The target was a putative PIN-family toxin from a toxin-antitoxin system of Chloroflexota, or possibly one domain of that protein.

Target sequence: MRIAIDTNVLIAAVTRPGGTSARIVQTWLDGRLEVVASTATIREVELVLGAGWLARMVSPEVIEVLLEALRTRSVFIEQPPRILDLRLKDAGDLRLVEAAVAGGARYIVTTDREFLRARGYADVEFVTPAEFERLLGETGGQ

Starting minibinder, 66 residues: MRMSLREILESVLEENPDNTDEEELARLFTVKYIKNEVEGGKMTDEAIDRGLFIFSLFYKQYLKRQ

Co-folded model of the target and the binder:
């Protein structure tokens, strides 16, 4: 199964290592999920995870290795086609949808309310970490 | 003494060269990680969860490079 992961979910994974977001990242690292990424989505993760407040909670080494994992273990789409008929307030959210569509992701895992209200775009569904974990359980580990 | 996270992983693997039990290696890493965490040193559930997650991330990248 192929997904895209919102930056805030990656933040939750590294700040709350016993939580749902952390388990999703571990499932990816175990090779049971594919994660789509692009130049733009990785750059957003770099910028957000480089914020000073996060460095007080999470070792810089952890941030560096997570970025390395995104660069080397993802389904990488360097420059996804732009989506011109989708309106999102955050340009980073639009870059995430563009990567997800181009990469053939089934889900975007997000906590963003604008995403969740939209419910999806094309064949991509927008779900919370909790909803996605439930979907994994219902599909019998597909 | 304060080791980097990579040095902690390497220490665990060097001390256990034939061990491929990922769950056991994760526990061994977590104990060393928590001891290296000078301020806490306490074996709390949050510290354990953090050690296990860090191990998973670092060990998977280590295996990729082999």
């Amino acid at each position: 199964m192929r997904i895209a992961i919102d930056t805030n979910v990656l933040i939750a994974a590294v700040t709350r290592p016993g939580g749902t977001s952390a388990r999703i990242v571990q499932t990816w690292l175990d090779g049971r999920l594919e994660v789509v990424a692009s130049t733009a989505t990785i750059r957003e993760v770099e910028l957000v995870l480089g914020a000073g407040w996060l460095a007080r909670m999470v070792s810089p080494e952890v941030i560096e290795v997570l970025l390395e994992a995104l660069r080397t273990r993802s389904v990488f789409i360097e420059q996804p086609p732009r989506i011109l008929d989708l309106r999102l307030k955050d340009a980073g959210d639009l870059r995430l949808v563009e990567a997800a569509v181009a990469g053939g992701a089934r889900y975007i895992v997000t906590t963003d309310r604008e995403f969740l209200r939209a419910r999806g775009y094309a064949d991509v569904e927008f779900v919370t970490p909790a909803e996605f974990e439930r979907l994994l359980g219902e599909t019998g580990g597909q | 003494m304060r080791m980097s996270l990579r040095e902690i992983l390497e220490s665990v693997l060097e001390e256990n060269p034939d061990n491929t039990d990922e769950e056991e290696l994760a526990r061994l890493f977590t104990v060393k990680y928590i001891k290296n965490e000078v301020e806490g040193g306490k074996m709390t559930d949050e510290a354990i969860d953090r050690g296990l997650f860090i191990f998973s991330l670092f060990y998977k990248q280590y295996l990729k490079r082999q």

The site was largely helical. One stretch of the target contributed V14, the loop residues P17 and G18, and A22, V25, Q26, L29 and D30. Another supplied a helical face running from E61 to R73. The binder met this surface mainly with its third helix, from D49 to R65, with a smaller contribution from its first. All structures and binding outcomes described here were computer predictions, not measurements. A script made each design by swapping residues in the template, meaning the best design up to that point.

The first design swapped L to K at position 5, in the binder's first helix. Against the template, it lost heavily on predicted affinity. L5 had rested against the target's E61 and hydrogen-bonded to it through the backbone. Lysine might seem a natural partner for glutamate, but the variant could not be placed reliably on the target, so there was no evidence of such a pairing.

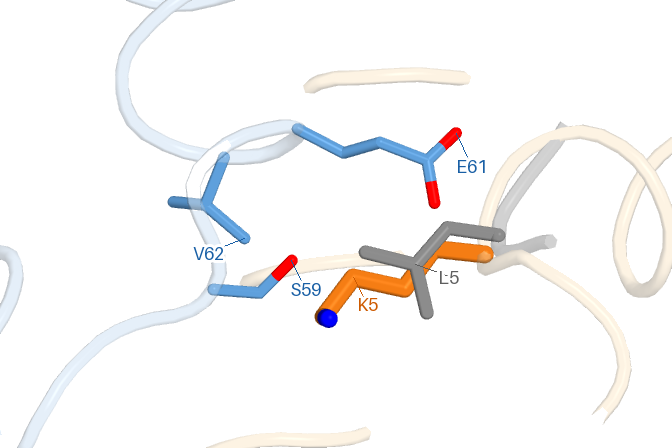
L to K at position 5, overlaid on the template's pose, with the old side chain gray, the new one orange and target residues S59, E61 and V62 blue. Only one of the repeated predictions is pictured each time, with dashes for its possible hydrogen bonds; the discussion ignores those that don't recur across predictions.

Introducing D to L at position 49, in the third helix, was predicted to lower binding sharply. D49 had lain against G18 in the target's loop, and with leucine no dependable complex emerged. Glycine offers little but backbone, which may suit a short polar neighbour better than a bulkier hydrocarbon.

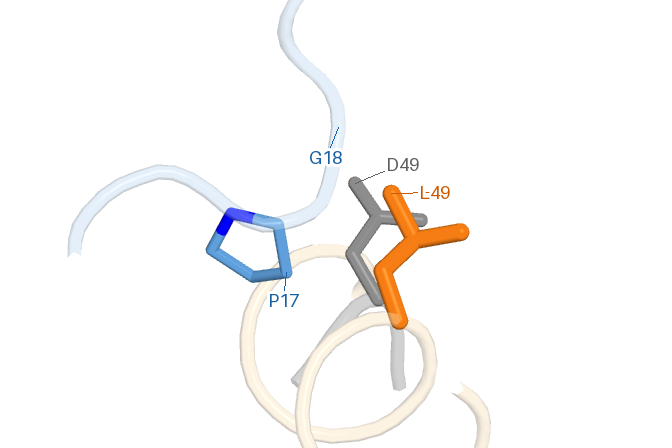
D to L at position 49, with target residues P17 and G18.

A design combining L to N at position 5 with L to V at position 57 was modelled to engage the target far less strongly than the template did. L57, in the third helix, had nestled among the target's L29, V65 and L66. Valine has less reach and is less suited to a helix, while asparagine made position 5 polar. Either could have done the damage, and the binding geometry was too uncertain to interpret.

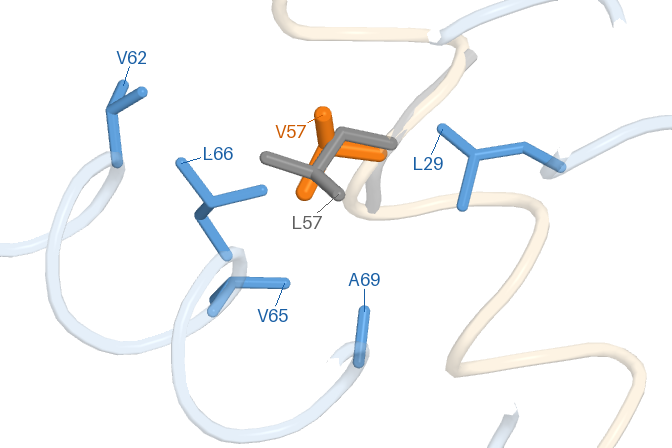
L to V at position 57, overlaid on the template's pose near target residues L29, V62, V65 and L66.

The swap of Q to K at position 61, in the third helix, fell far behind the template on predicted affinity. The binder's Q61 had touched the target's V65, A69 and R73 and hydrogen-bonded to T72. No credible arrangement was found for the variant. Lysine cannot accept a hydrogen bond as an amide can, and its charge was plausibly unwelcome beside R73. The starting design remained the template.

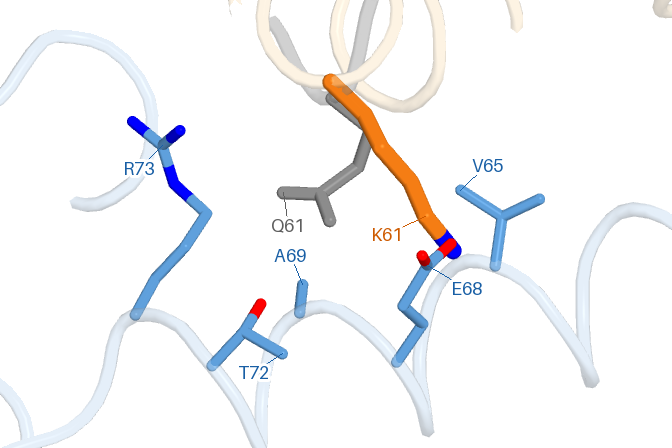
Q to K at position 61, overlaid on the template's pose near target residues V65, A69, T72 and R73.

Introducing S to T at position 4 and K to H at position 64 raised predicted binding greatly. Position 4, in a loop, only grazed the target's E61 with either residue. Near the end of the third helix, K64 had contacted the target's T72 and R73 and bonded to the T72 backbone, whereas H64 kept only the R73 contact. Elsewhere, the binder's F53 reached target A13 and its L57 reached target V62, while its K60 lost a backbone hydrogen bond to R73. A mostly neutral histidine may have sat more comfortably beside arginine than lysine had, but neither swap was tested alone. Both passed into the new template.

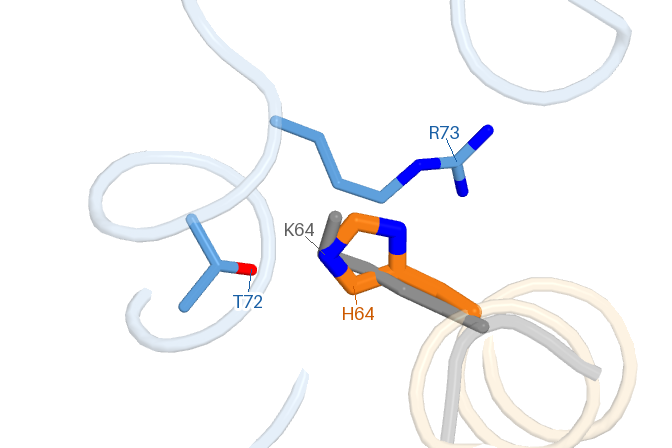
K to H at position 64, with target residues T72 and R73.

With Q to L at position 61, the binder was expected to engage the target less strongly than the template did. Leucine preserved the contacts with the target's V65 and A69 and added E68, but gave up the hydrogen bond that glutamine made to R73 in this template. The binder's K60 regained its backbone bond, and its L57 parted from target V62. Nonpolar contact apparently could not replace the amide.

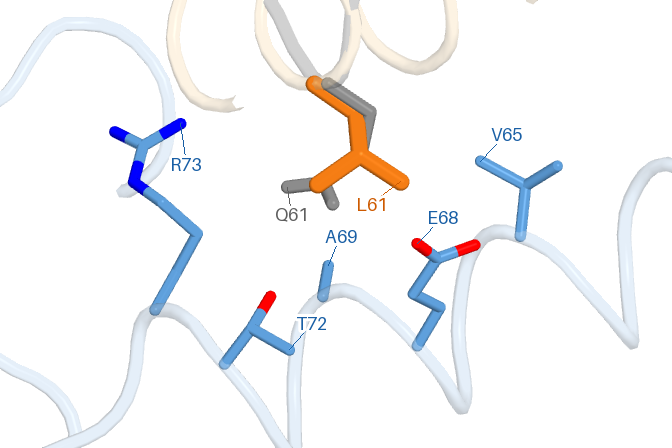
Q to L at position 61, with target residues V65, E68, A69 and R73.

The next design paired I to V at position 54 with R to K at position 65, both in the third helix, and lost to the template on computed affinity. Residue 54 still touched the target's V62, and residue 65 still formed a salt bridge with its E68. The contacts therefore left the loss unexplained.

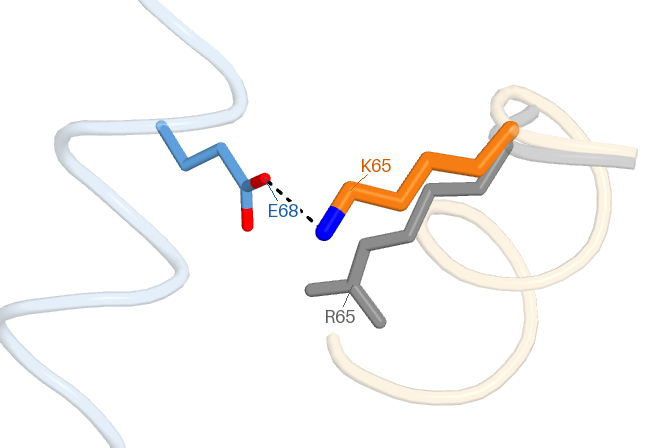
R to K at position 65, with target residue E68.

Introducing E to P at position 39 was predicted to raise binding. Neither residue made lasting contact with the target from this binder loop, and the one interface change, F53 withdrawing from target A13, offered no explanation. Proline restricts the backbone and may have steadied the binder's fold, although removing a charge could also have mattered. The swap was carried forward.

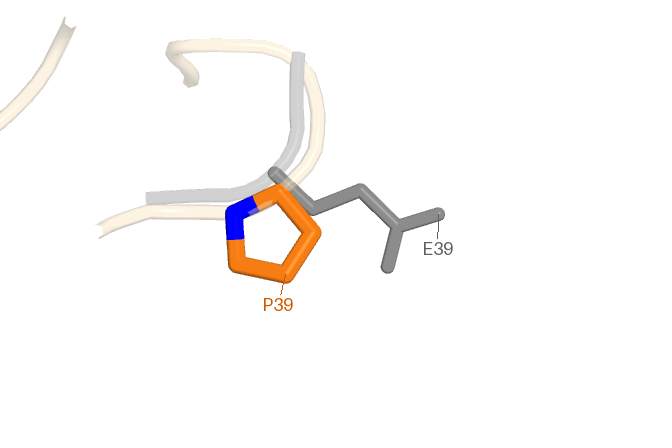
E to P at position 39, with no target residue near enough to be drawn.

The variant with L to T at position 5 was modelled to hold the target less tightly than the template did. Threonine kept the backbone hydrogen bond to the target's E61 and replaced leucine's packing with a side-chain hydrogen bond. The binder's F53 recovered target A13, but its L57 lost target V62. Together with the lysine and asparagine designs, this suggested that leucine's nonpolar bulk was worth more here than a polar partner for glutamate.

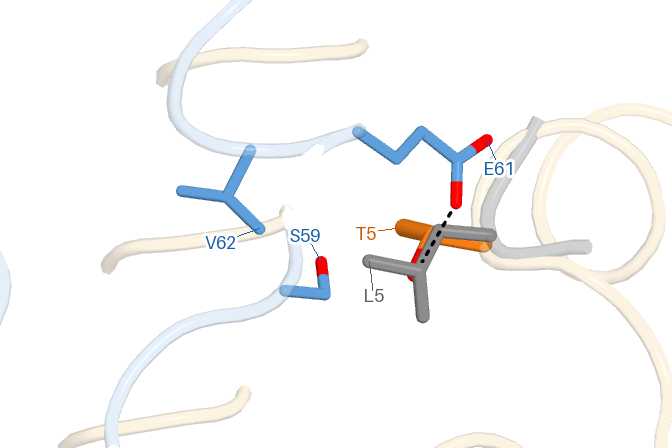
L to T at position 5, with target residues S59, E61 and V62.

Against the template, the swap of S to K at position 56, in the third helix, won on predicted affinity. Serine had scarcely reached the target's Q26, L29 and D30. Lysine lay against all three and formed a salt bridge with D30, and the backbone bond from the binder's K60 to target R73 returned. The long side chain probably served twice, covering nonpolar surface with its stem and meeting the acid with its tip. This design became the template.

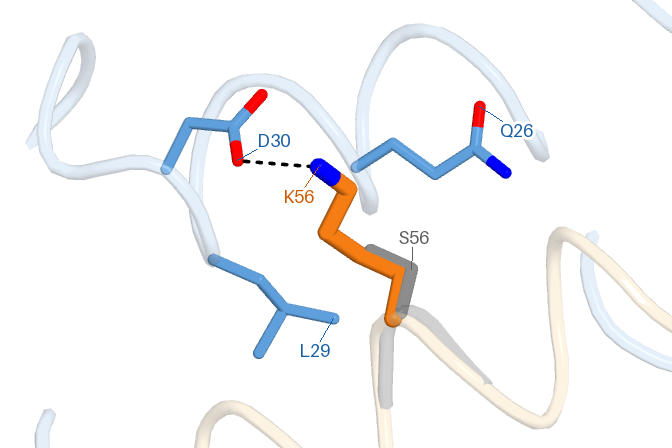
S to K at position 56, with target residues Q26, L29 and D30.

Introducing V to K at position 31 left predicted binding essentially intact. This position in the second helix had no persistent target contact before or after, so the added charge had no evident partner across the interface. The swap was not retained.

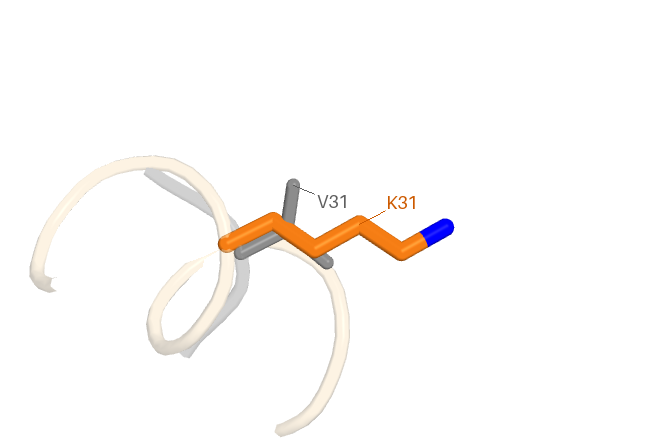
V to K at position 31, with no target residue close enough to show.

A design with F to L at position 53 and Q to W at position 61 was computed to engage the target much less strongly than the template did. From the third helix, F53 had spanned the target's V14, P17, A22, V25 and Q26, while Q61 had bonded to both T72 and R73. No trustworthy complex remained. Leucine may have underfilled the first site, or tryptophan may have crowded the second while sacrificing the amide.

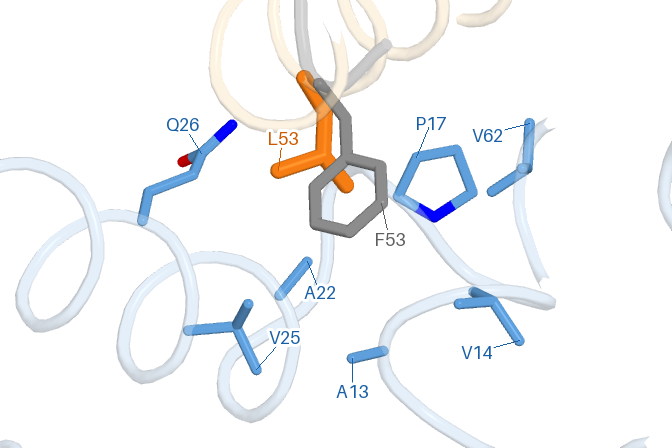
F to L at position 53, overlaid on the template's pose near target residues V14, P17, A22, V25 and Q26.

The swap of N to I at position 19 tied with the template on predicted affinity. Neither the amide nor the hydrocarbon settled against the target from this binder loop, and the template stayed as it was.

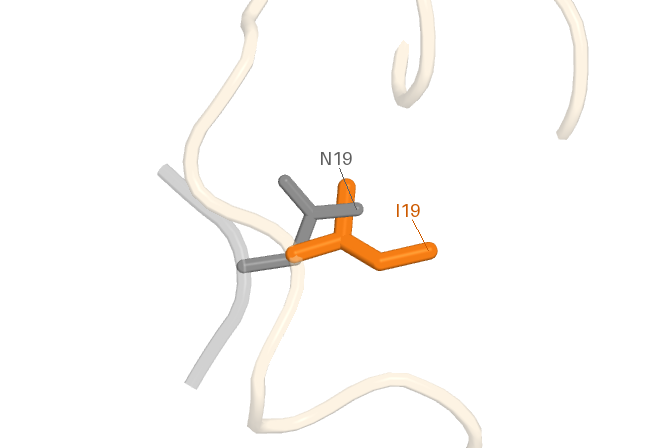
N to I at position 19, with no target residue within drawing range.

Introducing A to G at position 26 and R to N at position 65 left computed binding about level. The binder's position 26, in the second helix, had no steady part in the interface. N65 replaced the salt bridge to the target's E68 with a hydrogen bond, and the binder's K60 lost its backbone bond to R73. A neutral polar partner thus seemed adequate for E68, though neither swap was kept.

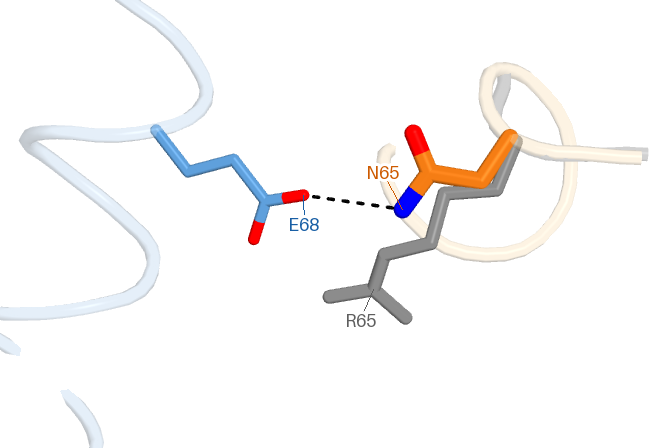
R to N at position 65, with target residue E68.

With K to H at position 56 and Q to K at position 61, the binder was predicted to engage the target far more weakly than the template did. These swaps removed a lysine paired with the target's D30 and the amide bonded to its T72 and R73, and left the binder's placement uncertain. Lysine at position 61 had already been very costly alone, so the histidine's share could not be judged.

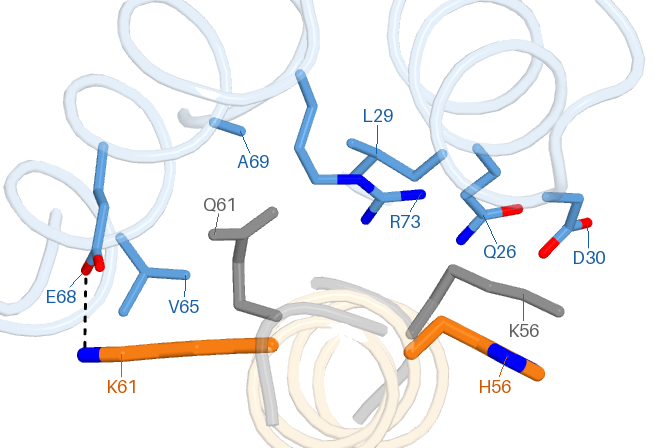
Q to K at position 61 and K to H at position 56, with target residues including Q26, D30, V65 and R73.

The design with F to I at position 58 and R to I at position 65 trailed the template by a wide margin on predicted affinity. In the third helix, F58 had covered the target's E61, V62 and V65, whereas isoleucine reached only V65. I65 made no lasting contact, leaving target E68 to pair with the binder's R6, and K60 again lost its backbone bond. Reduced coverage and the missing polar group at position 65 were both plausible causes.

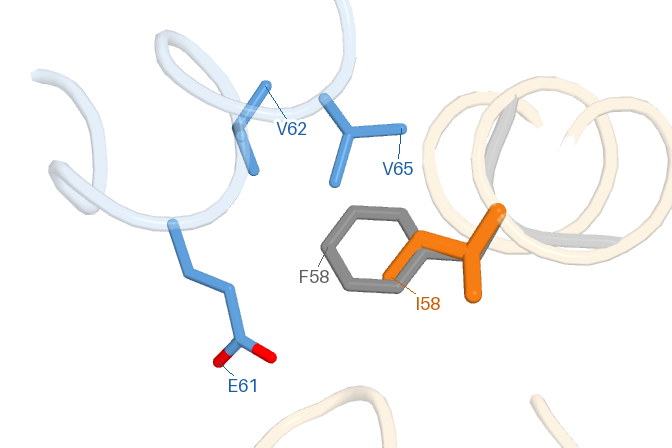
F to I at position 58, with target residues E61, V62 and V65.

Introducing F to L at position 58 and Q to Y at position 61 lowered predicted binding steeply, and no reliable new contacts could be read. The binder had given up both the ring over the target's V62 and V65 and the amide beside T72 and R73. The result fitted a preference for phenylalanine at position 58, but the tyrosine alone might have accounted for it.

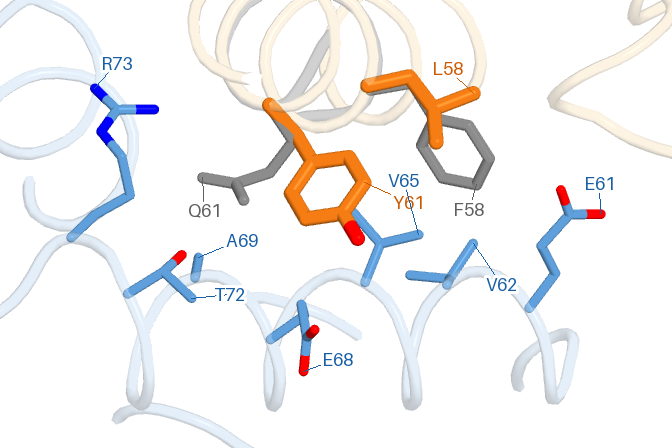
Q to Y at position 61 and F to L at position 58, with target residues including V62, V65, T72 and R73.

The variant with R to K at position 6, in the first helix, was expected to engage the target about as strongly as the template did. Both residues hydrogen-bonded to the target's E61 through the backbone, which probably explained the tolerance. The swap was not adopted.

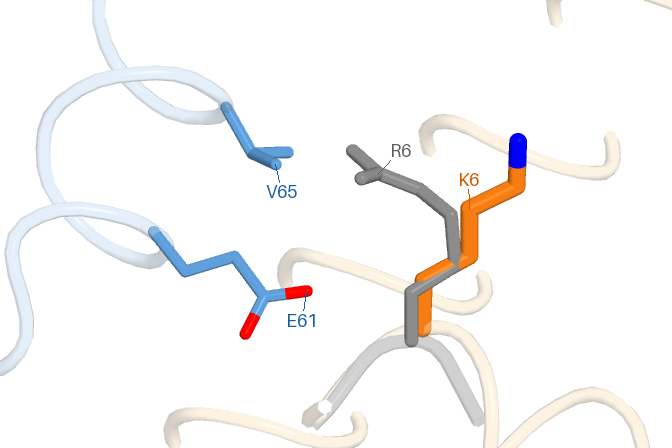
R to K at position 6, with target residues E61 and V65.

The best design overall carried S to T at position 4, E to P at position 39, S to K at position 56 and K to H at position 64. It was predicted to bind far better than the starting design, and its interface was modelled with confidence.

Final sequence: MRMTLREILESVLEENPDNTDEEELARLFTVKYIKNEVPGGKMTDEAIDRGLFIFKLFYKQYLHRQ

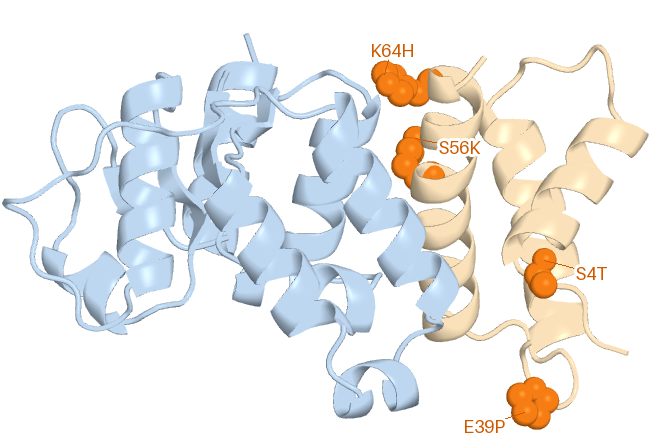
The final complex, with the target pale blue, the binder pale orange and the side chains that differ from the start as orange spheres.

The predictions favored a binder helix that laid F53, I54, L57 and F58 across the target's nonpolar surface. Every design that shrank one of these fared worse, although each also carried a second swap. Outside that helix, position 5 preferred leucine to the polar residues tried.

Around this core, the predictions favored specific polar side chains on the binder: aspartate over leucine at position 49, a lysine at position 56 to reach the target's D30, and glutamine at position 61 to bond with its T72 and R73. Position 65 appeared to want a polar partner for target E68, with arginine retained and asparagine tolerated. Histidine at position 64 and threonine at position 4 helped as a pair, and proline at position 39 helped from outside the interface. The changes to avoid, on these predictions, were trimming the core, replacing the polar residues at its edge with hydrocarbons, and above all giving up Q61, since every design without it fell behind.